Substitutions in a minibinder designed against an SCP2 sterol-binding domain

The target is an SCP2 sterol-binding domain-containing protein from Acidimicrobiales.

Target sequence: MTRFLSPEWLAELDAAVASHPRLAELTEAVRIVVEQRITGTDLPAADLPATESGDDRSGETGEVVYHVVLDHGVGSVVAGPAVDPTVTFTQDVSVARAIAAGEESAQRAFMSGDLRVGGNLLDLTAHQGVLVELGDVFAAVRAATDFEAAAEG

Starting binder sequence: QNYDDITYDQVKKAYDYFKENGLLDEELATVFEKILESFEKNGEADEEDVRKLMYEMLGRFQF

Folding the sequences together gives this model.
């Protein structure tokens, strides 16, 4: 089990994306970059990059940013913002958890203003299969993901 | 959320794709055609129609 949005979770997602043969096939001739911006996170300090603002992290709401690169049959997940993403999805961690757990839809979250979409979603029209297959990769990683902030005894 | 970066060519390309692949239902067609008509008559798309198009697109991507 890996914590949702932890460095270990991102590494597991990267491995799953990199080894997914259908994603490689569907992206053989294109480059697609999907950026995720997750706000309101509260990740343990040991899991964060050593960007040394140091001592006041306990009072701050965090943000996890990562992007999925699918480039001519090679897939990866990279921590941090993308330079030129095809699309960017921005949402609070509670919304991201609900969608990832299958408890909420992107459509409903978008309608309520809880999910924001940047870039041009229309550029992905011919690549709908890529987003479906990414959803399957996220679902597979979900089975090994700890979404709870703390275990209740 | 605003969508002032969306162009006629982007909308037309997506519309043609859905039409050519048999994926264009009546609701989606109505939204696309309203947007394309607005570009032709007014030089821009109506923001509410674009929001509706994005809503329909997200439902098809099944995150």
């Amino acid at each position: 089990m890996t914590r949702f949005l932890s460095p270990e979770w991102l590494a597991e997602l990267d491995a799953a994306v990199a080894s997914h043969p259908r994603l490689a096939e569907l992206t053989e001739a294109v480059r697609i970059v999907v950026e995720q911006r997750i706000t309101g996170t509260d990740l343990p300090a040991a899991d964060l990059p050593a960007t040394e603002s140091g001592d006041d992290r306990s009072g701050e709401t965090g943000e996890v940013v990562y992007h999925v690169v699918l480039d001519h049959g090679v897939g990866s997940v990279v921590a941090g913002p993308a330079v030129d993403p095809t699309v960017t999805f921005t949402q609070d961690v509670s919304v991201a958890r609900a969608i990832a757990a299958g408890e909420e839809s992107a459509q409903r979250a978008f309608m309520s203003g809880d999910l924001r979409v940047g870039g041009n979603l229309l550029d992905l029209t011919a690549h709908q299969g890529v987003l479906v297959e990414l959803g399957d990769v996220f679902a597979a990683v979900r089975a090994a993901t700890d979404f709870e902030a703390a275990a209740e005894g | 959320q605003n969508y002032d970066d969306i162009t006629y060519d982007q909308v037309k390309k997506a519309y043609d794709y859905f039409k050519e692949n048999g994926l264009l239902d009546e609701e989606l067609a109505t939204v696309f055609e309203k947007i394309l008509e607005s570009f032709e008559k007014n030089g821009e798309a109506d923001e509410e129609d674009v929001r509706k198009l994005m809503y329909e697109m997200l439902g098809r991507f099944q995150f």

All structures and binding outcomes described here are computational predictions, not experimental measurements.

The first variant carries R60H in binder helix 3, where the arginine only grazes target Q128. Predicted binding to the target is essentially unchanged, and the starting design is retained. The histidine makes equally marginal contact with Q128, which suggests that neither side chain contributes much.

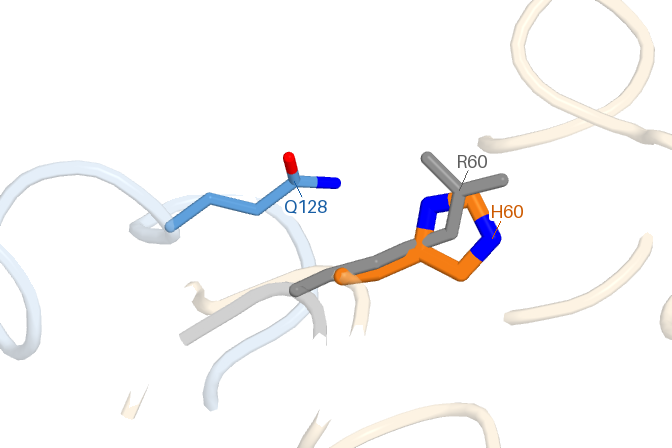
R60H beside target Q128, with the old side chain in gray, the new one in orange and the target in blue. Each close-up shows one of several predicted models, with close polar atoms joined by dashes; some don't hold up in repeat predictions, and the text doesn't count them.

R60Y replaces the same loosely engaged arginine with tyrosine. The variant is predicted to be a far better binder and becomes the best design so far. The tyrosine lies against target Q128 and hydrogen-bonds to it, as suits a broad ring with a polar tip. Elsewhere, binder N2 gains hydrogen bonds to the backbone of target F110 and L115, so the benefit may not be entirely local.

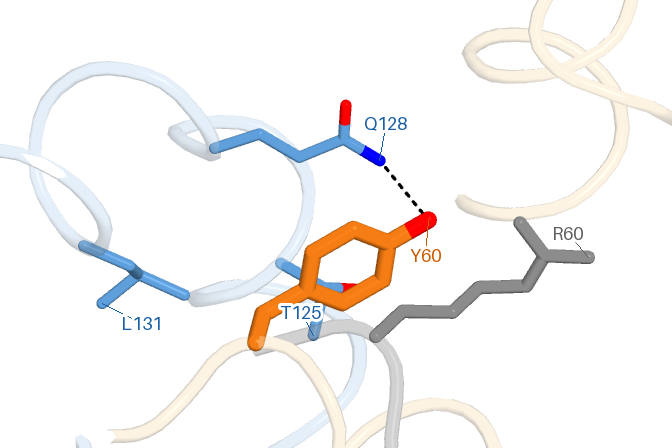
R60Y with target T125, Q128 and L131.

The next variant combines N2S, F18L and E56D. In the binder's N-terminal loop, N2 makes those hydrogen bonds and touches target F110 and R116; F18 in helix 1 rests on target T125, and E56 in helix 3 skims target Q107. Modelled binding deteriorates, and the set is dropped. L18 and D56 preserve the earlier contacts, whereas S2 keeps its main-chain bond to target V117 but loses the bonds to F110 and L115. Serine may be too short to replace the amide, although its effect is not isolated.

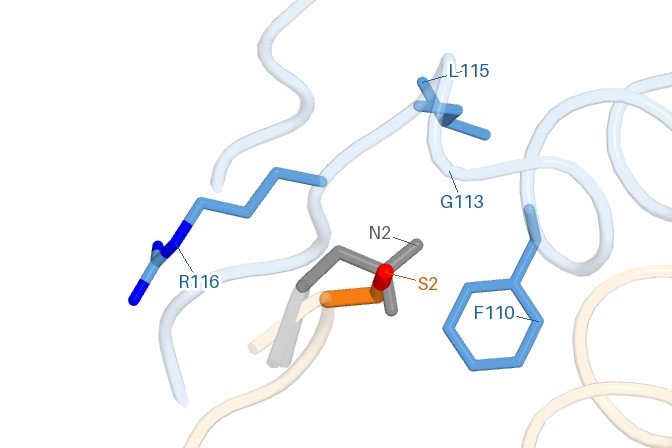
N2S with target F110, G113, L115 and R116.

L23D, F61L and F63Y alter three binder loop residues. L23 brushes target Q128, F61 contacts target F89, L121, L124 and L131, and F63 contacts target F89, I99, A106 and F138. Together they leave an about equally good binder in the prediction and are not kept. D23 has no stable contact, L61 retains the target leucines, and Y63 meets target F89 and L131 while hydrogen-bonding to target Q36. Gains and losses may offset one another.

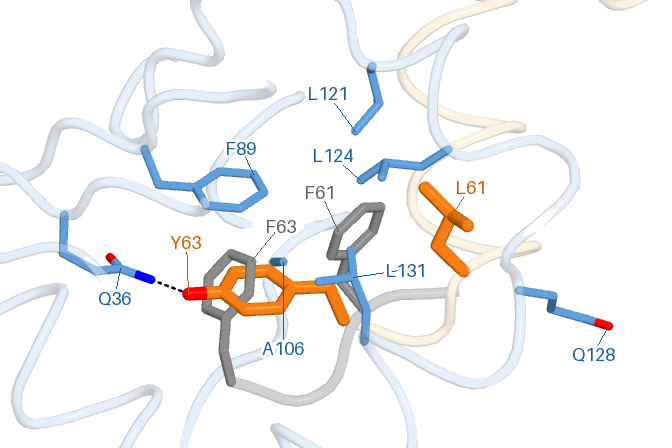
F63Y and F61L with target Q36, F89, A106, L121, L124, Q128 and L131, the old binder superposed on the new pose.

Q62P changes a glutamine in the binder's C-terminal loop that scarcely reaches target G135 and F138. Computed binding to the target stays about the same, so the substitution is not adopted. The proline settles against target L134 and G135, but this added nonpolar contact brings no evident benefit here.

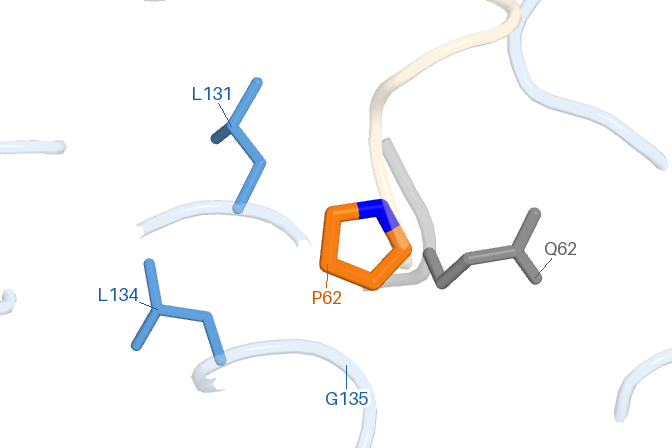
Q62P with target L131, L134 and G135.

G59K adds a long, charged side chain to binder helix 3, where glycine makes only slight contact with target Q107. The variant is expected to be a far worse binder and is discarded. The lysine lies against Q107, but binder N2 loses its hydrogen bonds to target F110 and L115. Accommodating the lysine may disturb how the binder sits on the target.

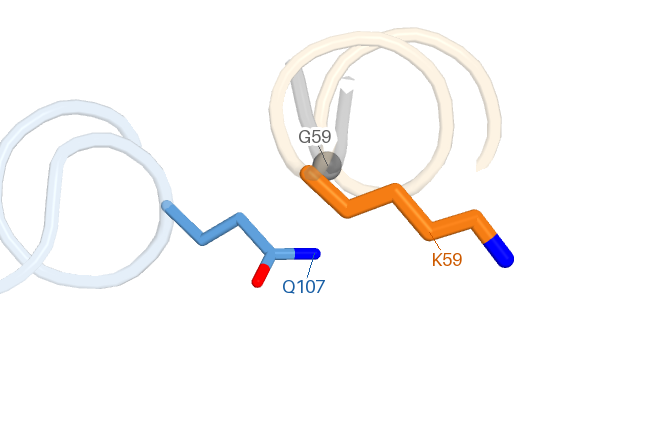
G59K beside target Q107.

F63L replaces the binder's terminal phenylalanine, which touches target F89, I99, A106 and F138. Predicted binding improves, and this variant, carrying R60Y and F63L, becomes the best design so far. The leucine stays against F89 and forms a main-chain hydrogen bond with target Q107, while binder Y60 gains one to the backbone of target T125. A smaller hydrophobic residue may let the chain end settle more favorably.

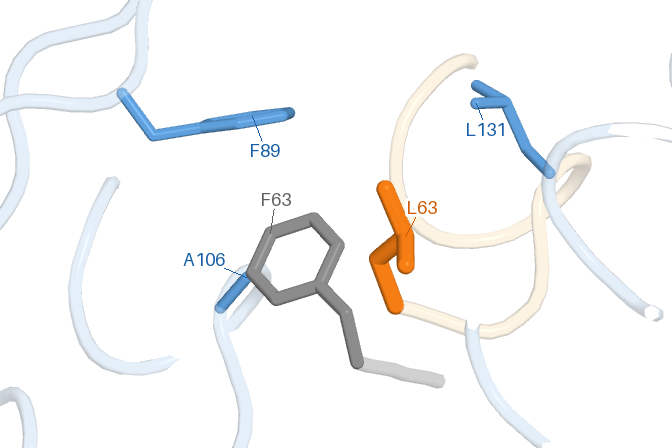
F63L with target F89, A106 and L131, the old binder superposed on the new pose.

N21Y lies in binder helix 1, where the asparagine has no persistent target contact. It leaves a much weaker binder in the prediction and is rejected. The tyrosine does not engage the target either. Other contacts rearrange, with binder Y17 leaving target T125, but they do not clearly explain so large a decline.

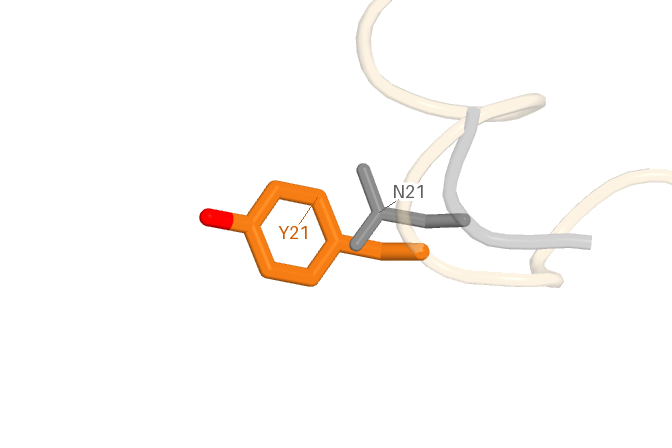
N21Y, with no target residue near enough to be drawn.

M57Q puts an amide in binder helix 3, where methionine rests against target L121 and L122. Predicted binding to the target is reduced, and methionine stays. The glutamine still touches both leucines and adds a hydrogen bond to target T125, but binder M54 loses L122. The new bond probably does not repay the cost of placing a polar group against a hydrophobic surface.

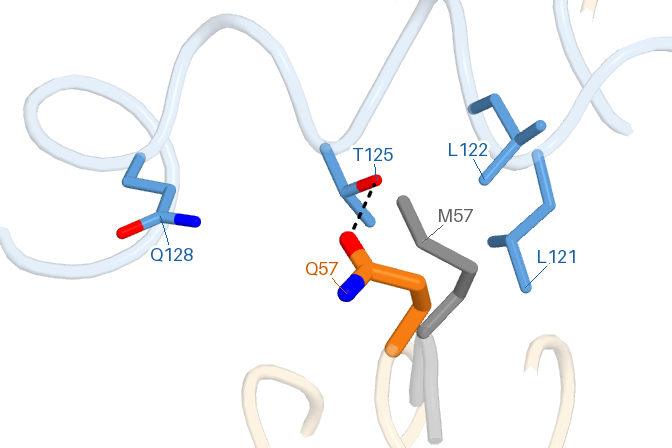
M57Q with target L121, L122, T125 and Q128.

M57T exchanges the same leucine-facing methionine for a short, branched residue. This variant is modelled as a worse binder and is set aside. The threonine reaches only target L121, and binder M54 again loses target L122. Both results at position 57 suggest a preference for a long, nonpolar side chain.

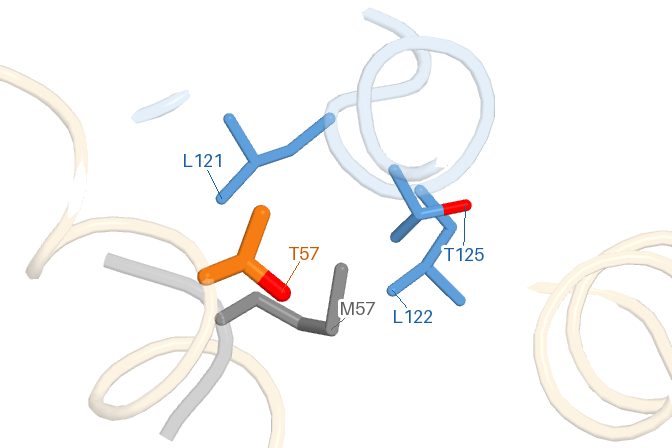
M57T with target L121, L122 and T125.

G59K is now tested with L63 present, the glycine again just touching target Q107. Computed binding deteriorates sharply, and glycine is retained. The lysine contacts Q107, the pose shifts, and binder N2 once more loses its bonds to target F110 and L115. The repetition supports the inference that lysine here is incompatible with the preferred seating of the binder.

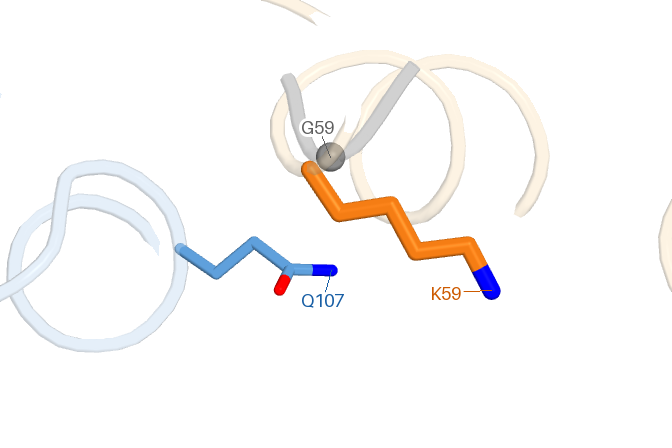
G59K and target Q107.

E33L removes a charge from binder helix 2, at a position with no lasting target contact. It leaves a weaker binder by prediction and is not kept. The leucine also stays clear of the target, while binder Y60 loses its hold on target T125. An indirect effect on the binder's fold is possible, but the contacts do not establish a cause.

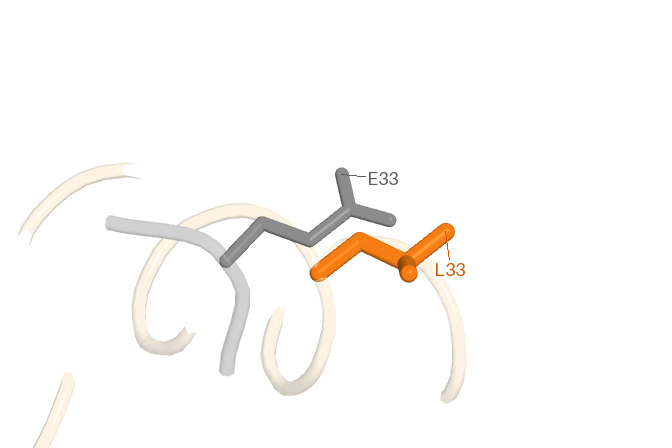
E33L, with no target residue close enough to show.

F61V shrinks a binder loop residue that now contacts target L121, L124, Q128 and L131. Modelled binding to the target is roughly unchanged, and the best design so far stands. The valine gives up those partners and meets target F89 instead, which suggests that an aromatic ring is dispensable here.

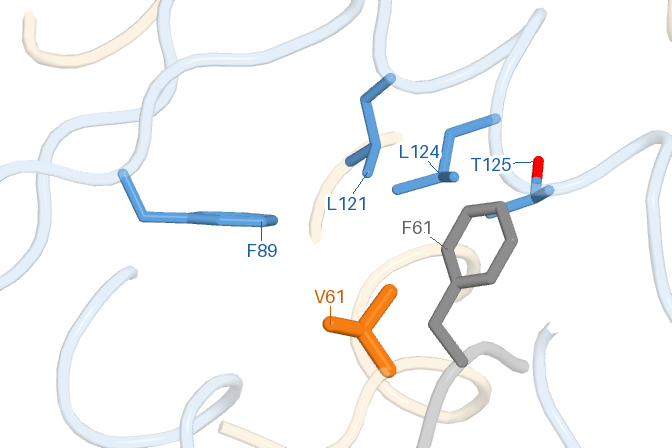
F61V with target F89, L121, L124 and T125, the old binder superposed on the new pose.

D4S alters the binder's N-terminal loop. The aspartate forms a salt bridge with target R116, pairs through its main chain with target V117, touches target G118 and hydrogen-bonds to the backbone of target G119. The variant is predicted to be a far worse binder and is dropped. Serine holds no stable contact, and binder N2 loses its bonds to target F110 and L115. The carboxylate likely helps fasten the whole loop along the target strand.

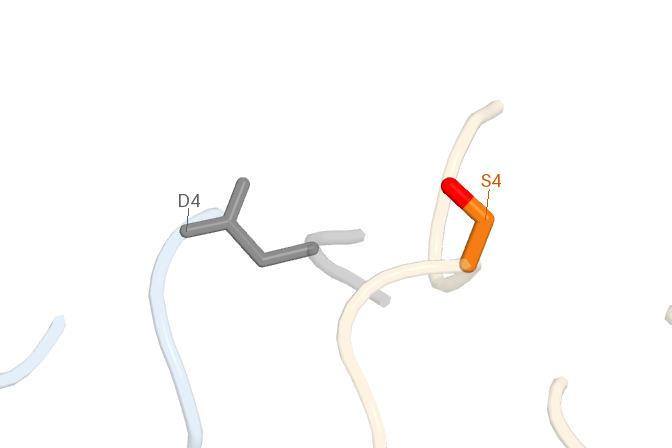
D4S, with the old binder superposed on the new pose and no target residue near enough to be drawn.

Y17D, Y60Q and F61W are made together. Binder Y17 in helix 1 touches target T125 and A126, Y60 contacts and hydrogen-bonds to target T125 and Q128, and F61 lies among target L121, L124, Q128 and L131. Predicted binding deteriorates, and none is carried forward. In a shifted pose, D17 touches only target A126, Q60 meets target L131, and W61 contacts target V34, F89, A106, L131 and L134. The loss of either tyrosine or the bulk of tryptophan could be responsible.

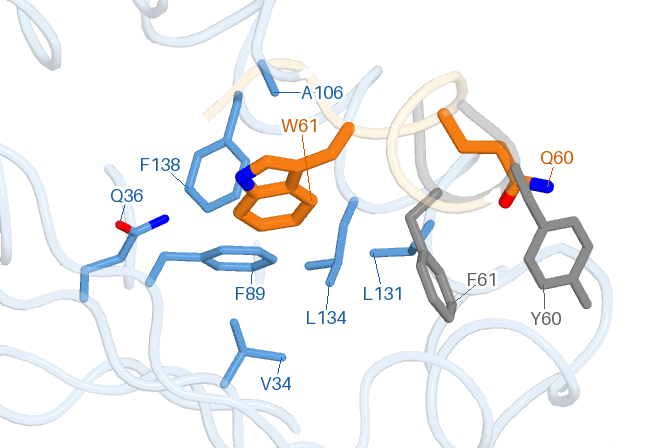
F61W and Y60Q with target V34, Q36, F89, A106, L131, L134 and F138, the old binder superposed on the new pose.

A14G removes a methyl group from binder helix 1, where alanine sits against target L122 and T125. It leaves a far weaker binder in the prediction and is rejected. The variant cannot be placed reliably on the target, so its contacts are unknown. Glycine may both remove close packing and destabilize the helix.

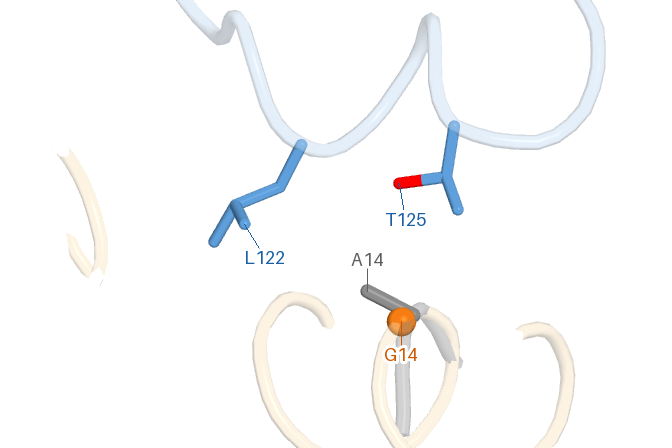
A14G with target L122 and T125, the variant superposed on the earlier design's pose.

M54I, F61I and Q62P span binder helix 3 and the following loop. M54 touches target F110 and L122, F61 touches target L121, L124, Q128 and L131, and Q62 now touches target V132. Predicted binding to the target is improved, and all three are kept. I54 contacts target F110 and L121, I61 contacts target F89, L121, L124 and L131, and P62 lies across target L131, L134, G135 and F138. These compact nonpolar residues plausibly fit the hydrophobic surface well together. None can be credited individually, and Q62P alone is neutral in an earlier background.

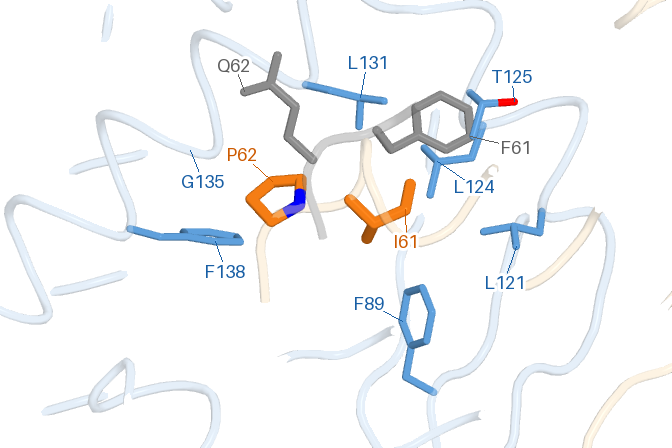
F61I and Q62P with target F89, L121, L124, T125, L131, G135 and F138.

This variant is the best design overall, carrying M54I, R60Y, F61I, Q62P and F63L. It is predicted to bind far better than the starting design, and its interface is modelled with confidence.

Final binder sequence: QNYDDITYDQVKKAYDYFKENGLLDEELATVFEKILESFEKNGEADEEDVRKLIYEMLGYIPL

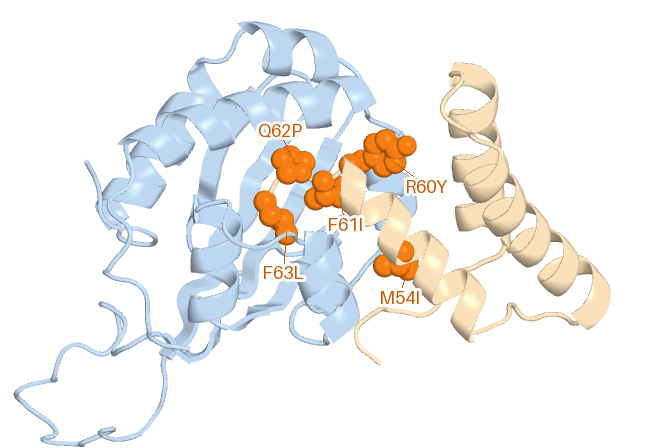
The final complex, with the target in pale blue, the binder in pale orange and side chains that differ from the start as orange spheres.

The predictions favor a binder that covers the target's hydrophobic surface, including F89, F110, L121, L122, L124 and L131, with nonpolar side chains from helix 3 and the C-terminal loop. Binder I54, M57, L58, I61, P62 and L63 fill this role. Position 57 favors a long nonpolar residue, position 63 favors leucine over phenylalanine, and position 61 tolerates aliphatic residues. At the polar margin, tyrosine at binder position 60, against target Q128, is much preferred to arginine or histidine.

The predictions also favor polar anchoring along target L115 to G119, with an aspartate at binder position 4 and probably an asparagine at position 2, as well as an alanine at position 14 facing target L122. They argue against serine at binder position 4, glycine at 14, polar residues at 57 and lysine at 59. Tyrosine at 21 and leucine at 33 are disfavored too, so positions outside the interface cannot be assumed free to change.